Researcher: The surface this nanobody covers is a mostly helical patch on a Bacillales protein annotated as bacteriocin-protection, YdeI or OmpD-associated.

The target is: MKFSRMVKLDDIYIIVGLKQQTVRKKSTASSQRVKDYIDDIPKIEEDLADVPKELAFYQSLTSGYKKDWARYVYSAKQEATREKRRQEMKEILSLGFKTKELYRQGK

The starting binder, numbered sequentially rather than by an antibody scheme, is: EVQLVESGGGLVQPGGSLRLSCVGSGRTSSILIMGWYRQAPGQEPEFLARITRNGKIAYADSVKGRFTISRDLAKSTVYLQMDYLKPEDTAVYYCNAMLFNSPDRAWGQGTQVTVSS

Folding the sequences together gives this model.
């Protein structure tokens, strides 16, 4: 979904105004009742705010991929490890890969 | 649910200054990035400046040193101070916002800036 020619090649999008952090708390037995990192997705978005192209790509991902990136970064307890994983995430997203696994397979 | 309104455009002589404002309304807590773009007739749109929620700023090389982005968080307002204006700066100037949890951007209607040749 894109704005027309008002926006240069780096960013072209349309407004969708809904509550940003509406989280469906419908946890089920299939989720195994463990942290699914959905509440960390906004933190990933803040982490990507200085790379808007990668942010837009991340925001276009399915919920599962978004949660996988949030888990990858925020399951680490050490801030140094989190920062390393943020930089890795930025690199992988910049190359158009939805996951670290796809990146490893396609290199 | 975010609306943006630009103001402050007008006619100015070369070498002059203008300050643009962009006031956000609606769900302004959902704004992650605010920025400025411009488009002259027959030209591609051009990124000028952006400021992230945590205050990180970026400028296009073409305006670095002449344009300054700033904001007032309490008023949900972003500003573009434009100094040493040149005829080449003549364009419609747009404010935009990138939001949490959406690939969509909010756009203002634009404000005309004309630097007389």
């Amino acid at each position: 979904m894109k704005f027309s020619r008002m926006v240069k090649l780096d960013d072209i999008y349309i407004i969708v105004g809904l509550k940003q952090q509406t989280v469906r708390k419908k946890s089920t037995a299939s989720s195994q009742r463990v942290k699914d990192y959905i509440d960390d997705i906004p933190k990933i978005e803040e982490d990507l705010a200085d790379v808007p192209k990668e942010l837009a790509f991340y925001q276009s991902l399915t919920s599962g991929y978004k949660k996988d990136w949030a888990r990858y970064v925020y399951s680490a307890k050490q801030e140094a490890t989190r920062e390393k994983r943020r930089q890795e995430m930025k690199e992988i997203l910049s190359l158009g890969f939805k996951t670290k696994e796809l990146y490893r397979q396609g290199k | 649910e975010v609306q943006l309104v630009e103001s402050g455009g007008g006619l100015v002589q070369p070498g002059g200054s203008l300050r643009l404002s962009c006031v956000g309304s609606g769900r302004t807590s959902s704004i992650l990035i605010m920025g400025w773009y411009r488009q002259a007739p027959g030209q591609e749109p051009e990124f000028l400046a952006r400021i992230t929620r945590n205050g990180k700023i970026a400028y296009a090389d073409s305006v670095k040193g002449r344009f300054t982005i700033s904001r007032d968080l309490a008023k949900s307002t972003v500003y573009l101070q434009m100094d040493y204006l040149k005829p080449e700066d003549t364009a419609v100037y747009y404010c935009n916002a990138m939001l949490f949890n959406s690939p969509d951007r909010a756009w203002g209607q634009g404000t005309q800036v004309t630097v007389s040749s």

How do they meet?

Modeller: The target offers acidic E45, E46 and D50, nonpolar P42, A49, P52, L55 and A56, and polar Q59. The binder's CDR1 rests on the nonpolar middle, CDR2 forms salt bridges, and CDR3 adds packing and backbone hydrogen bonds. Every structure and outcome here is computed, not measured. Each step makes changes to the template, the best binder so far.

Researcher: If I33V+S102T were made, would predicted binding suffer?

Modeller: No, it would improve, and this becomes the template. In CDR1, the smaller valine keeps target A49 but releases P52. In CDR3, threonine preserves the backbone hydrogen bond to target Q59. The pose shifts and binder M98 leaves target A56, so the contacts don't explain the gain, and neither change can be credited alone.

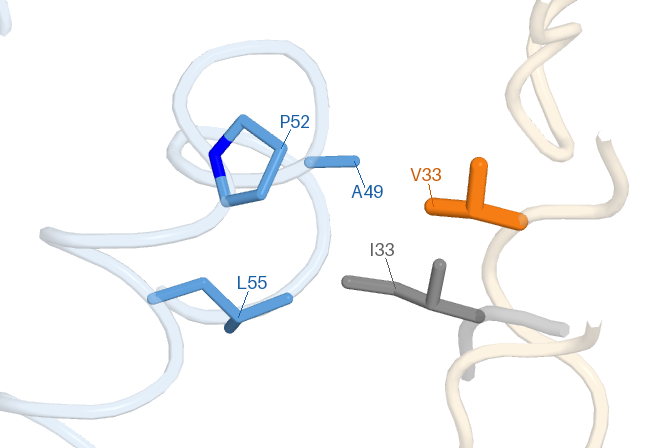
I33V near target A49, P52 and L55, with the old side chain gray, the new one orange and target residues blue. The close-ups each come from a single predicted structure, whose polar contacts are dashed; the text follows the consensus of the predictions, so the two can differ.

Researcher: Does L99T+N101P weaken or strengthen predicted binding?

Modeller: It weakens it greatly, leaving no reliable pose. These CDR3 positions make backbone hydrogen bonds to target Q59 and E45, respectively. Proline lacks an amide hydrogen and restricts the backbone, which may disrupt the loop, though threonine could contribute.

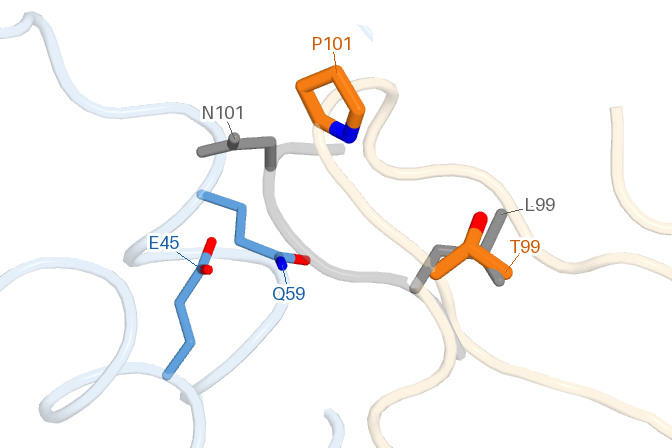
L99T+N101P laid onto the template's pose, with target E45 and Q59.

Researcher: How should M98R rank against the template?

Modeller: Far below it in predicted binding, with no dependable placement. This CDR3 methionine packs against target P52 and L55, a nonpolar spot that probably cannot accommodate arginine's charge.

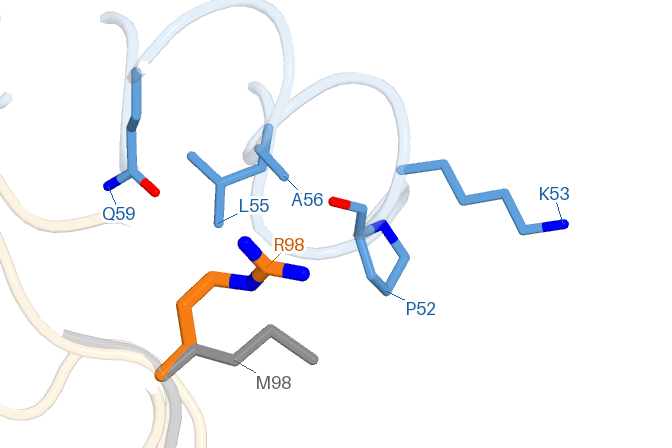
M98R laid onto the template's pose, near target P52, L55 and A56.

Researcher: Is N101G expected to bind more tightly?

Modeller: No, more weakly. The backbone hydrogen bond to target E45 survives, but the pose shifts. Glycine allows a loop more freedom, though the contacts don't reveal why it loses here.

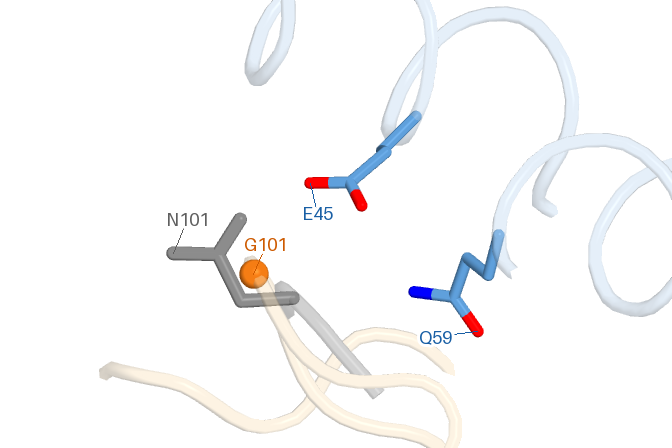
N101G with target E45 and Q59.

Researcher: Would switching to F100L+D104S improve our hit?

Modeller: No, it is a predicted setback. In CDR3, leucine keeps target P42 and E45 but loses the ring's contact with E46, while position 104 has no stable contact either way. The shifted pose brings binder T52 to target D50, binder R53 into a salt bridge with target E46, and framework Y94 to target F3, yet these gains evidently don't compensate.

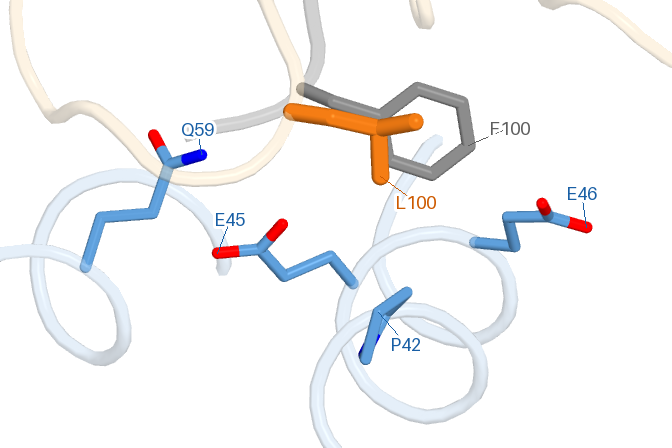
F100L with target P42, E45 and E46.

Researcher: Would F100W+P103I hurt modelled binding?

Modeller: Yes, severely, and no convincing complex emerges. Binder F100 lies against target P42, E45 and E46, and binder P103 against target A56 and Q59. Tryptophan may be too bulky, or CDR3 may miss proline's rigidity.

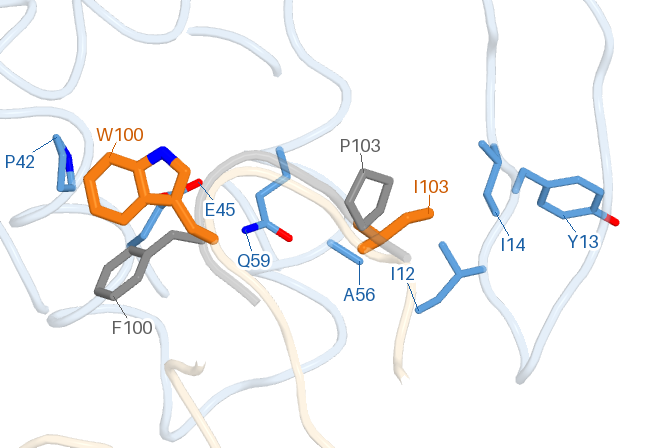
F100W+P103I laid onto the template's pose, near target P42, E45, A56 and Q59.

Researcher: Does N54K strengthen or weaken predicted binding?

Modeller: It strengthens it, and joins the template. The CDR2 asparagine has no lasting contact, whereas lysine packs against target E46. As the pose shifts, binder R53 forms a salt bridge with E46 and binder F100 moves off it. A long, positive side chain plausibly suits this acidic edge.

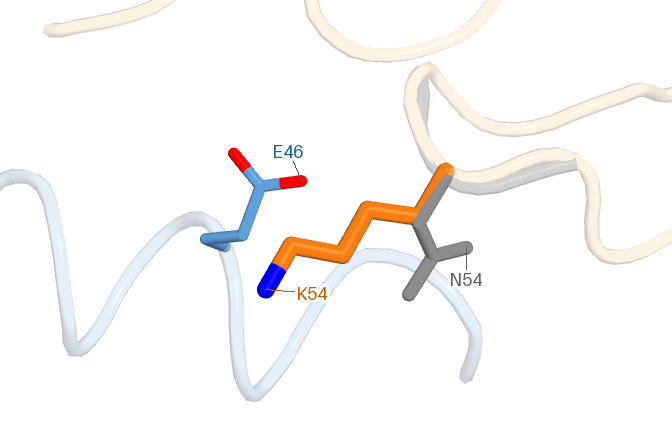
N54K beside target E46, with the old binder laid onto the new pose.

Researcher: Where should T52L+K54R rank?

Modeller: Far below the template in the predictions. Arginine adds a salt bridge to target E46, but leucine loses the threonine's packing on target A49. In the shifted pose, binder V33 also leaves A49, binder R53 loses its bridge to E46, and binder K56 stops packing on target D50. The larger side chains may crowd CDR2 out of position.

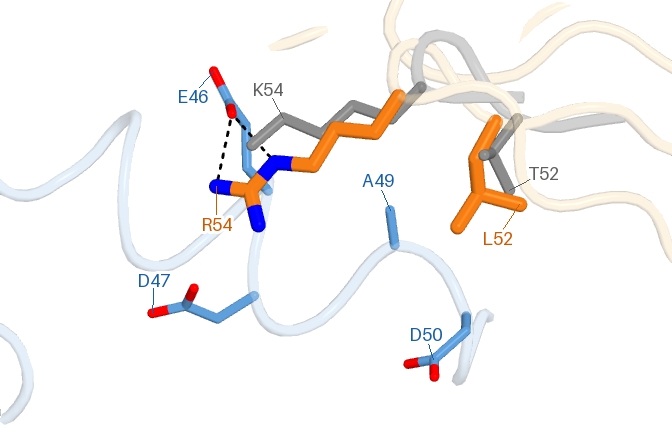
T52L+K54R with target E46, A49 and D50.

Researcher: Is R50K+K54H predicted to bind more tightly?

Modeller: No, far more weakly, with no trustworthy pose. In CDR2, R50 rests on target P52 and K54 on target E46. Lysine lacks arginine's broad, flat tip, and histidine is shorter than lysine and mostly neutral, so either could be responsible.

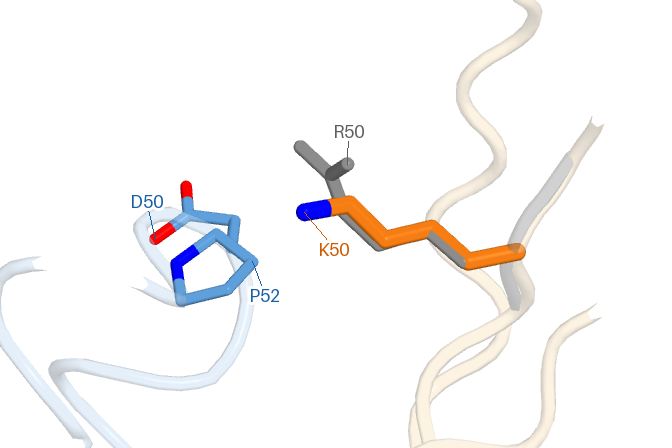
R50K laid onto the template's pose, with target D50 and P52.

Researcher: Would R50K+F100M be an upgrade?

Modeller: No, a large predicted setback, again without a reliable pose. Methionine replaces the rigid ring lying on target P42 and E45 with a flexible chain. The recurrence of R50K suggests that keeping the charge is not enough beside target P52, but that change is never isolated.

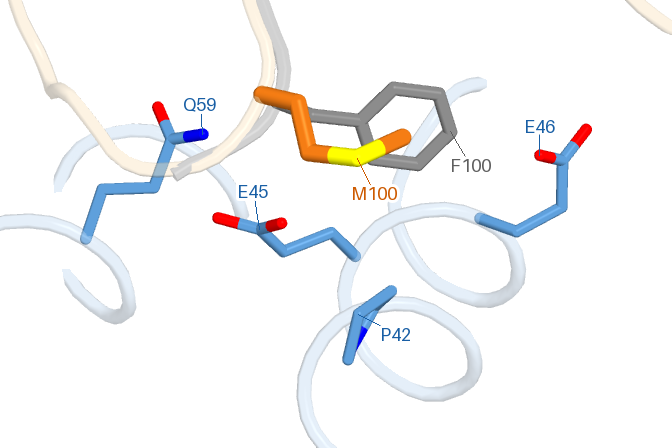
F100M laid onto the template's pose, near target P42, E45 and E46.

Researcher: With V33I+F100I, would predicted binding suffer?

Modeller: No, it would hold about steady, and the template stays. Binder I33 regains target P52, while binder I100 keeps target P42 but drops E45. Binder M98 gains target A56, while binder L32 and K54 lose target A49 and E46, respectively. The gains and losses may cancel.

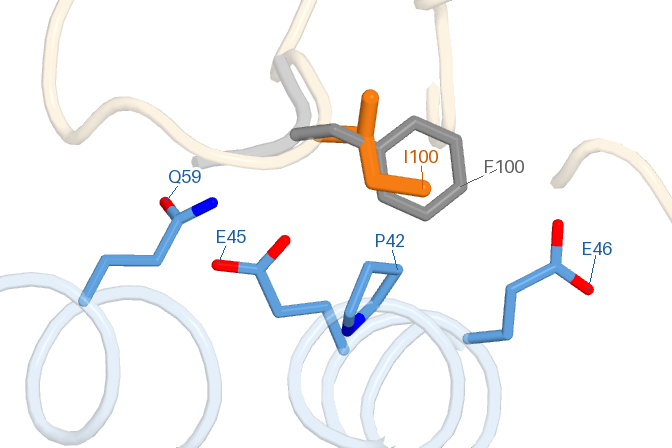
F100I with target P42, E45 and E46.

Researcher: Does V33T+M98R weaken or strengthen modelled binding?

Modeller: It weakens it sharply, and the binder finds no credible placement. Threonine brings a hydroxyl to the position facing target A49, and arginine a charge to the one facing P52 and L55. Since M98R does comparable damage alone, this says little about threonine.

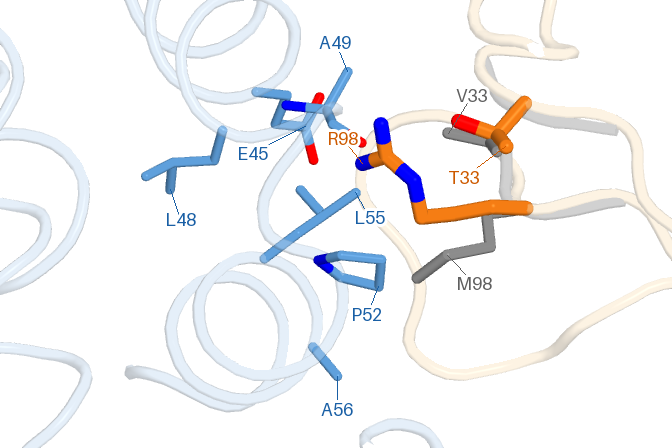
V33T+M98R laid onto the template's pose, near target A49, P52 and L55.

Researcher: How should K54Q+F100D rank?

Modeller: Far below the template, with no dependable pose predicted. Glutamine removes a positive charge beside target E46, and aspartate replaces the ring on target P42 and E45 with a negative one. Both seem poorly matched to an acidic surface.

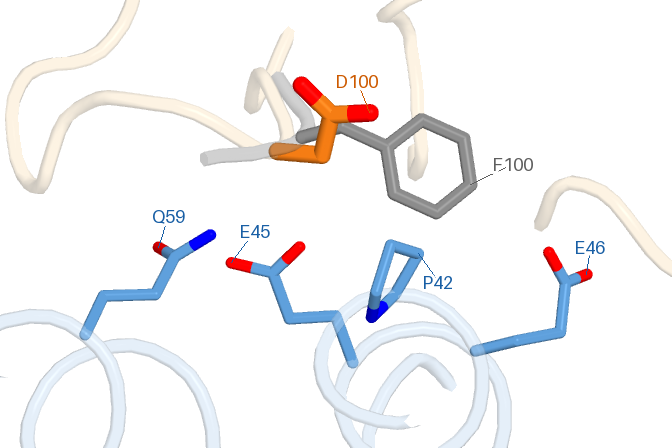
F100D laid onto the template's pose, near target P42, E45 and E46.

Researcher: Is V33L+R105H expected to bind more tightly?

Modeller: No, more weakly. Where valine packs on target A49, leucine only grazes A49, P52 and L55. CDR3 position 105 trades faint contact with target P52 and A56 for faint contact with I14 and I15. Binder M98 gains target A56, but binder L32 loses target A49, so leucine may fit poorly beside its neighbor.

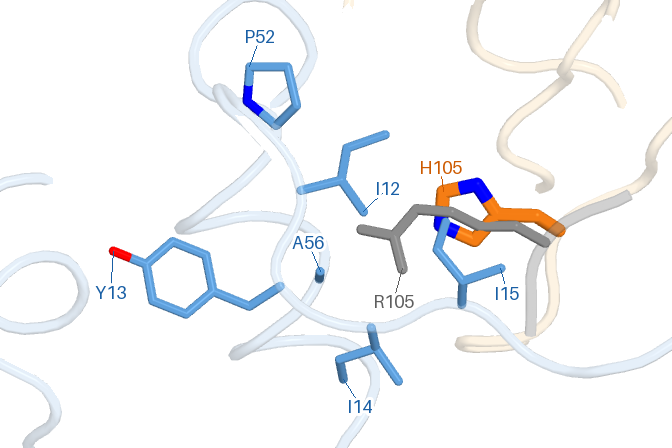
R105H with target I14, I15, P52 and A56.

Researcher: Would moving to L32Y+P103H improve our hit?

Modeller: No, it is a major predicted setback, with no convincing complex. CDR1's L32 nestles among target E45, E46, A49 and L55, where tyrosine may not fit. Binder P103 only brushes target Q59, but could matter for the loop's shape.

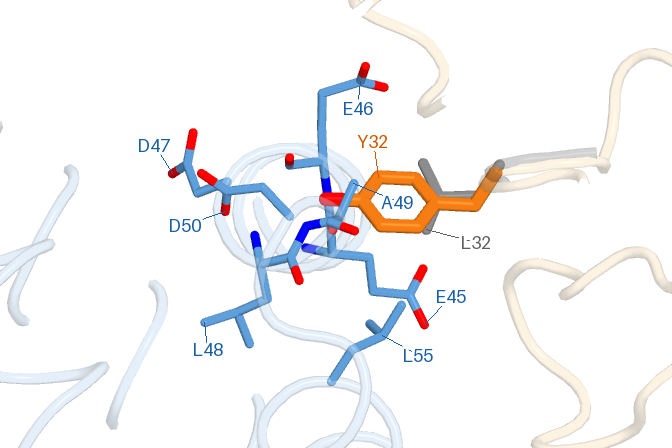
L32Y laid onto the template's pose, among target E45, E46, A49 and L55.

Researcher: Would V33L+T102R harm predicted binding?

Modeller: Yes, it would. Leucine keeps target A49 and arginine keeps the backbone hydrogen bond to target Q59, but the pose shifts. Once more binder M98 gains target A56 while binder L32 loses A49. That repeat casts suspicion on V33L without isolating it.

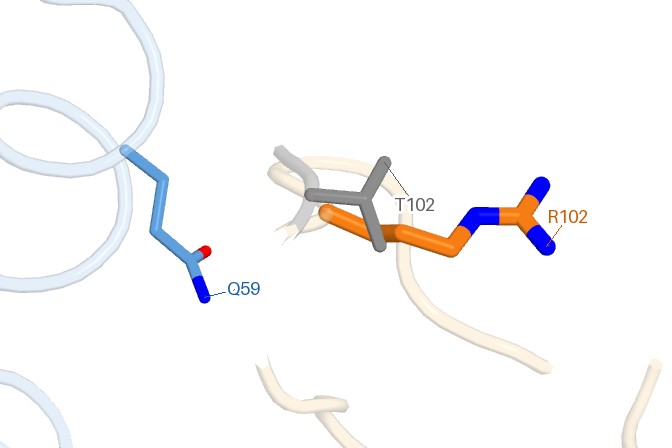
T102R beside target Q59.

Researcher: On the present template, does M98R weaken or strengthen predicted binding?

Modeller: It weakens it greatly. The pose shifts, arginine lies against target L95 instead of P52 and L55, and binder R53 loses its salt bridge to target E46. Again, the nonpolar spot appears to reject a charge.

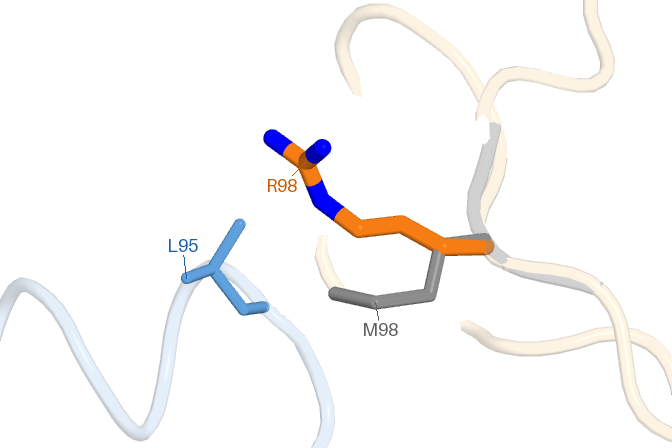
M98R beside target L95, with the old binder laid onto the new pose.

Researcher: Where should L99I rank?

Modeller: Far below the template in predicted binding. The backbone hydrogen bond to target Q59 remains, so that contact doesn't explain the drop, though the pose shifts. Isoleucine, like the threonine tried here earlier, branches next to the backbone, which may disturb CDR3's shape.

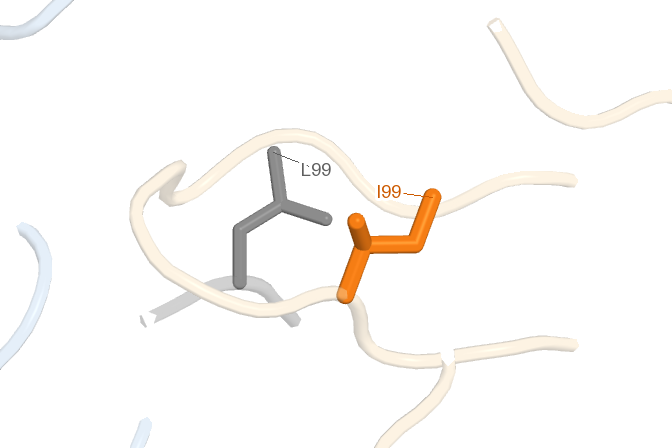
L99I, with no target residue close enough to be drawn.

Researcher: Is N101G+R105E predicted to bind more tightly?

Modeller: Yes, and it becomes the template. Glycine keeps the backbone hydrogen bond to target E45, while glutamate gives up arginine's light touch on target P52 and A56. The pose shifts, with binder M98 gaining target A56 and binder F100 regaining target E46. N101G alone fares worse on an earlier template, so its effect may depend on R105E or N54K, or R105E may simply outweigh it.

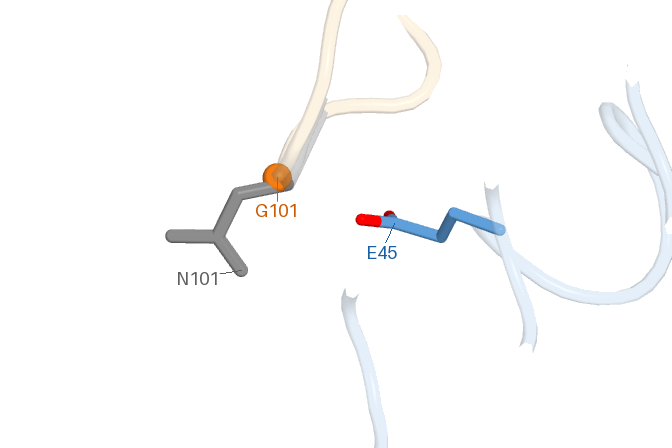
N101G beside target E45.

Researcher: Which design is best overall?

Modeller: The one carrying I33V+N54K+N101G+S102T+R105E. It has a confidently predicted interface and ranks far above the start.

Its sequence is: EVQLVESGGGLVQPGGSLRLSCVGSGRTSSILVMGWYRQAPGQEPEFLARITRKGKIAYADSVKGRFTISRDLAKSTVYLQMDYLKPEDTAVYYCNAMLFGTPDEAWGQGTQVTVSS

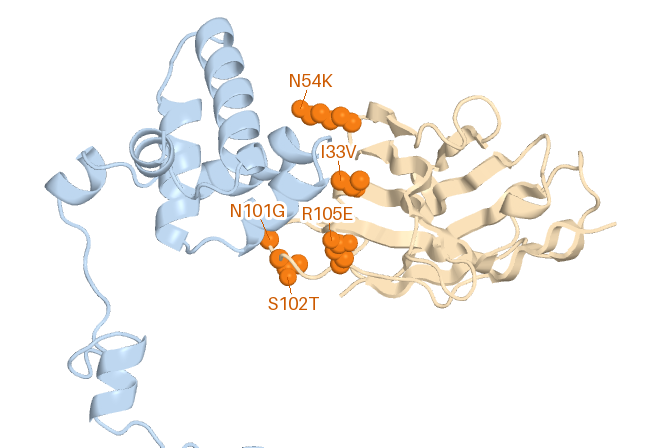
The final complex, with the target pale blue, the binder pale orange and side chains that differ from the start as orange spheres.

Researcher: What does this target want from a binder?

Modeller: The predictions favor nonpolar packing in the middle and positive charge along the acidic edge. Binder L32 and V33 cover target A49 alongside the small T52, binder M98 covers target P52, L55 and A56, and binder F100 lies across target P42, E45 and E46. Isoleucine at 33 and 100 together is tolerated. In CDR2, R53 and K54 meet target E46, K56 pairs with target D50, and R50 rests on target P52 while hydrogen bonding to D50's backbone. CDR3 needs a shape that presents the backbone of 99 and 102 to target Q59 and that of 101 to target E45, with P103 packing nearby.

The clearest things to avoid are arginine at binder position 98 and isoleucine at 99, along with glycine at 101 on its own in the earlier setting. Paired changes also warn, less certainly, against bulkier residues at 32 and 52, leucine at 33, lysine at 50, an acid at 100, proline at 101 and replacing P103.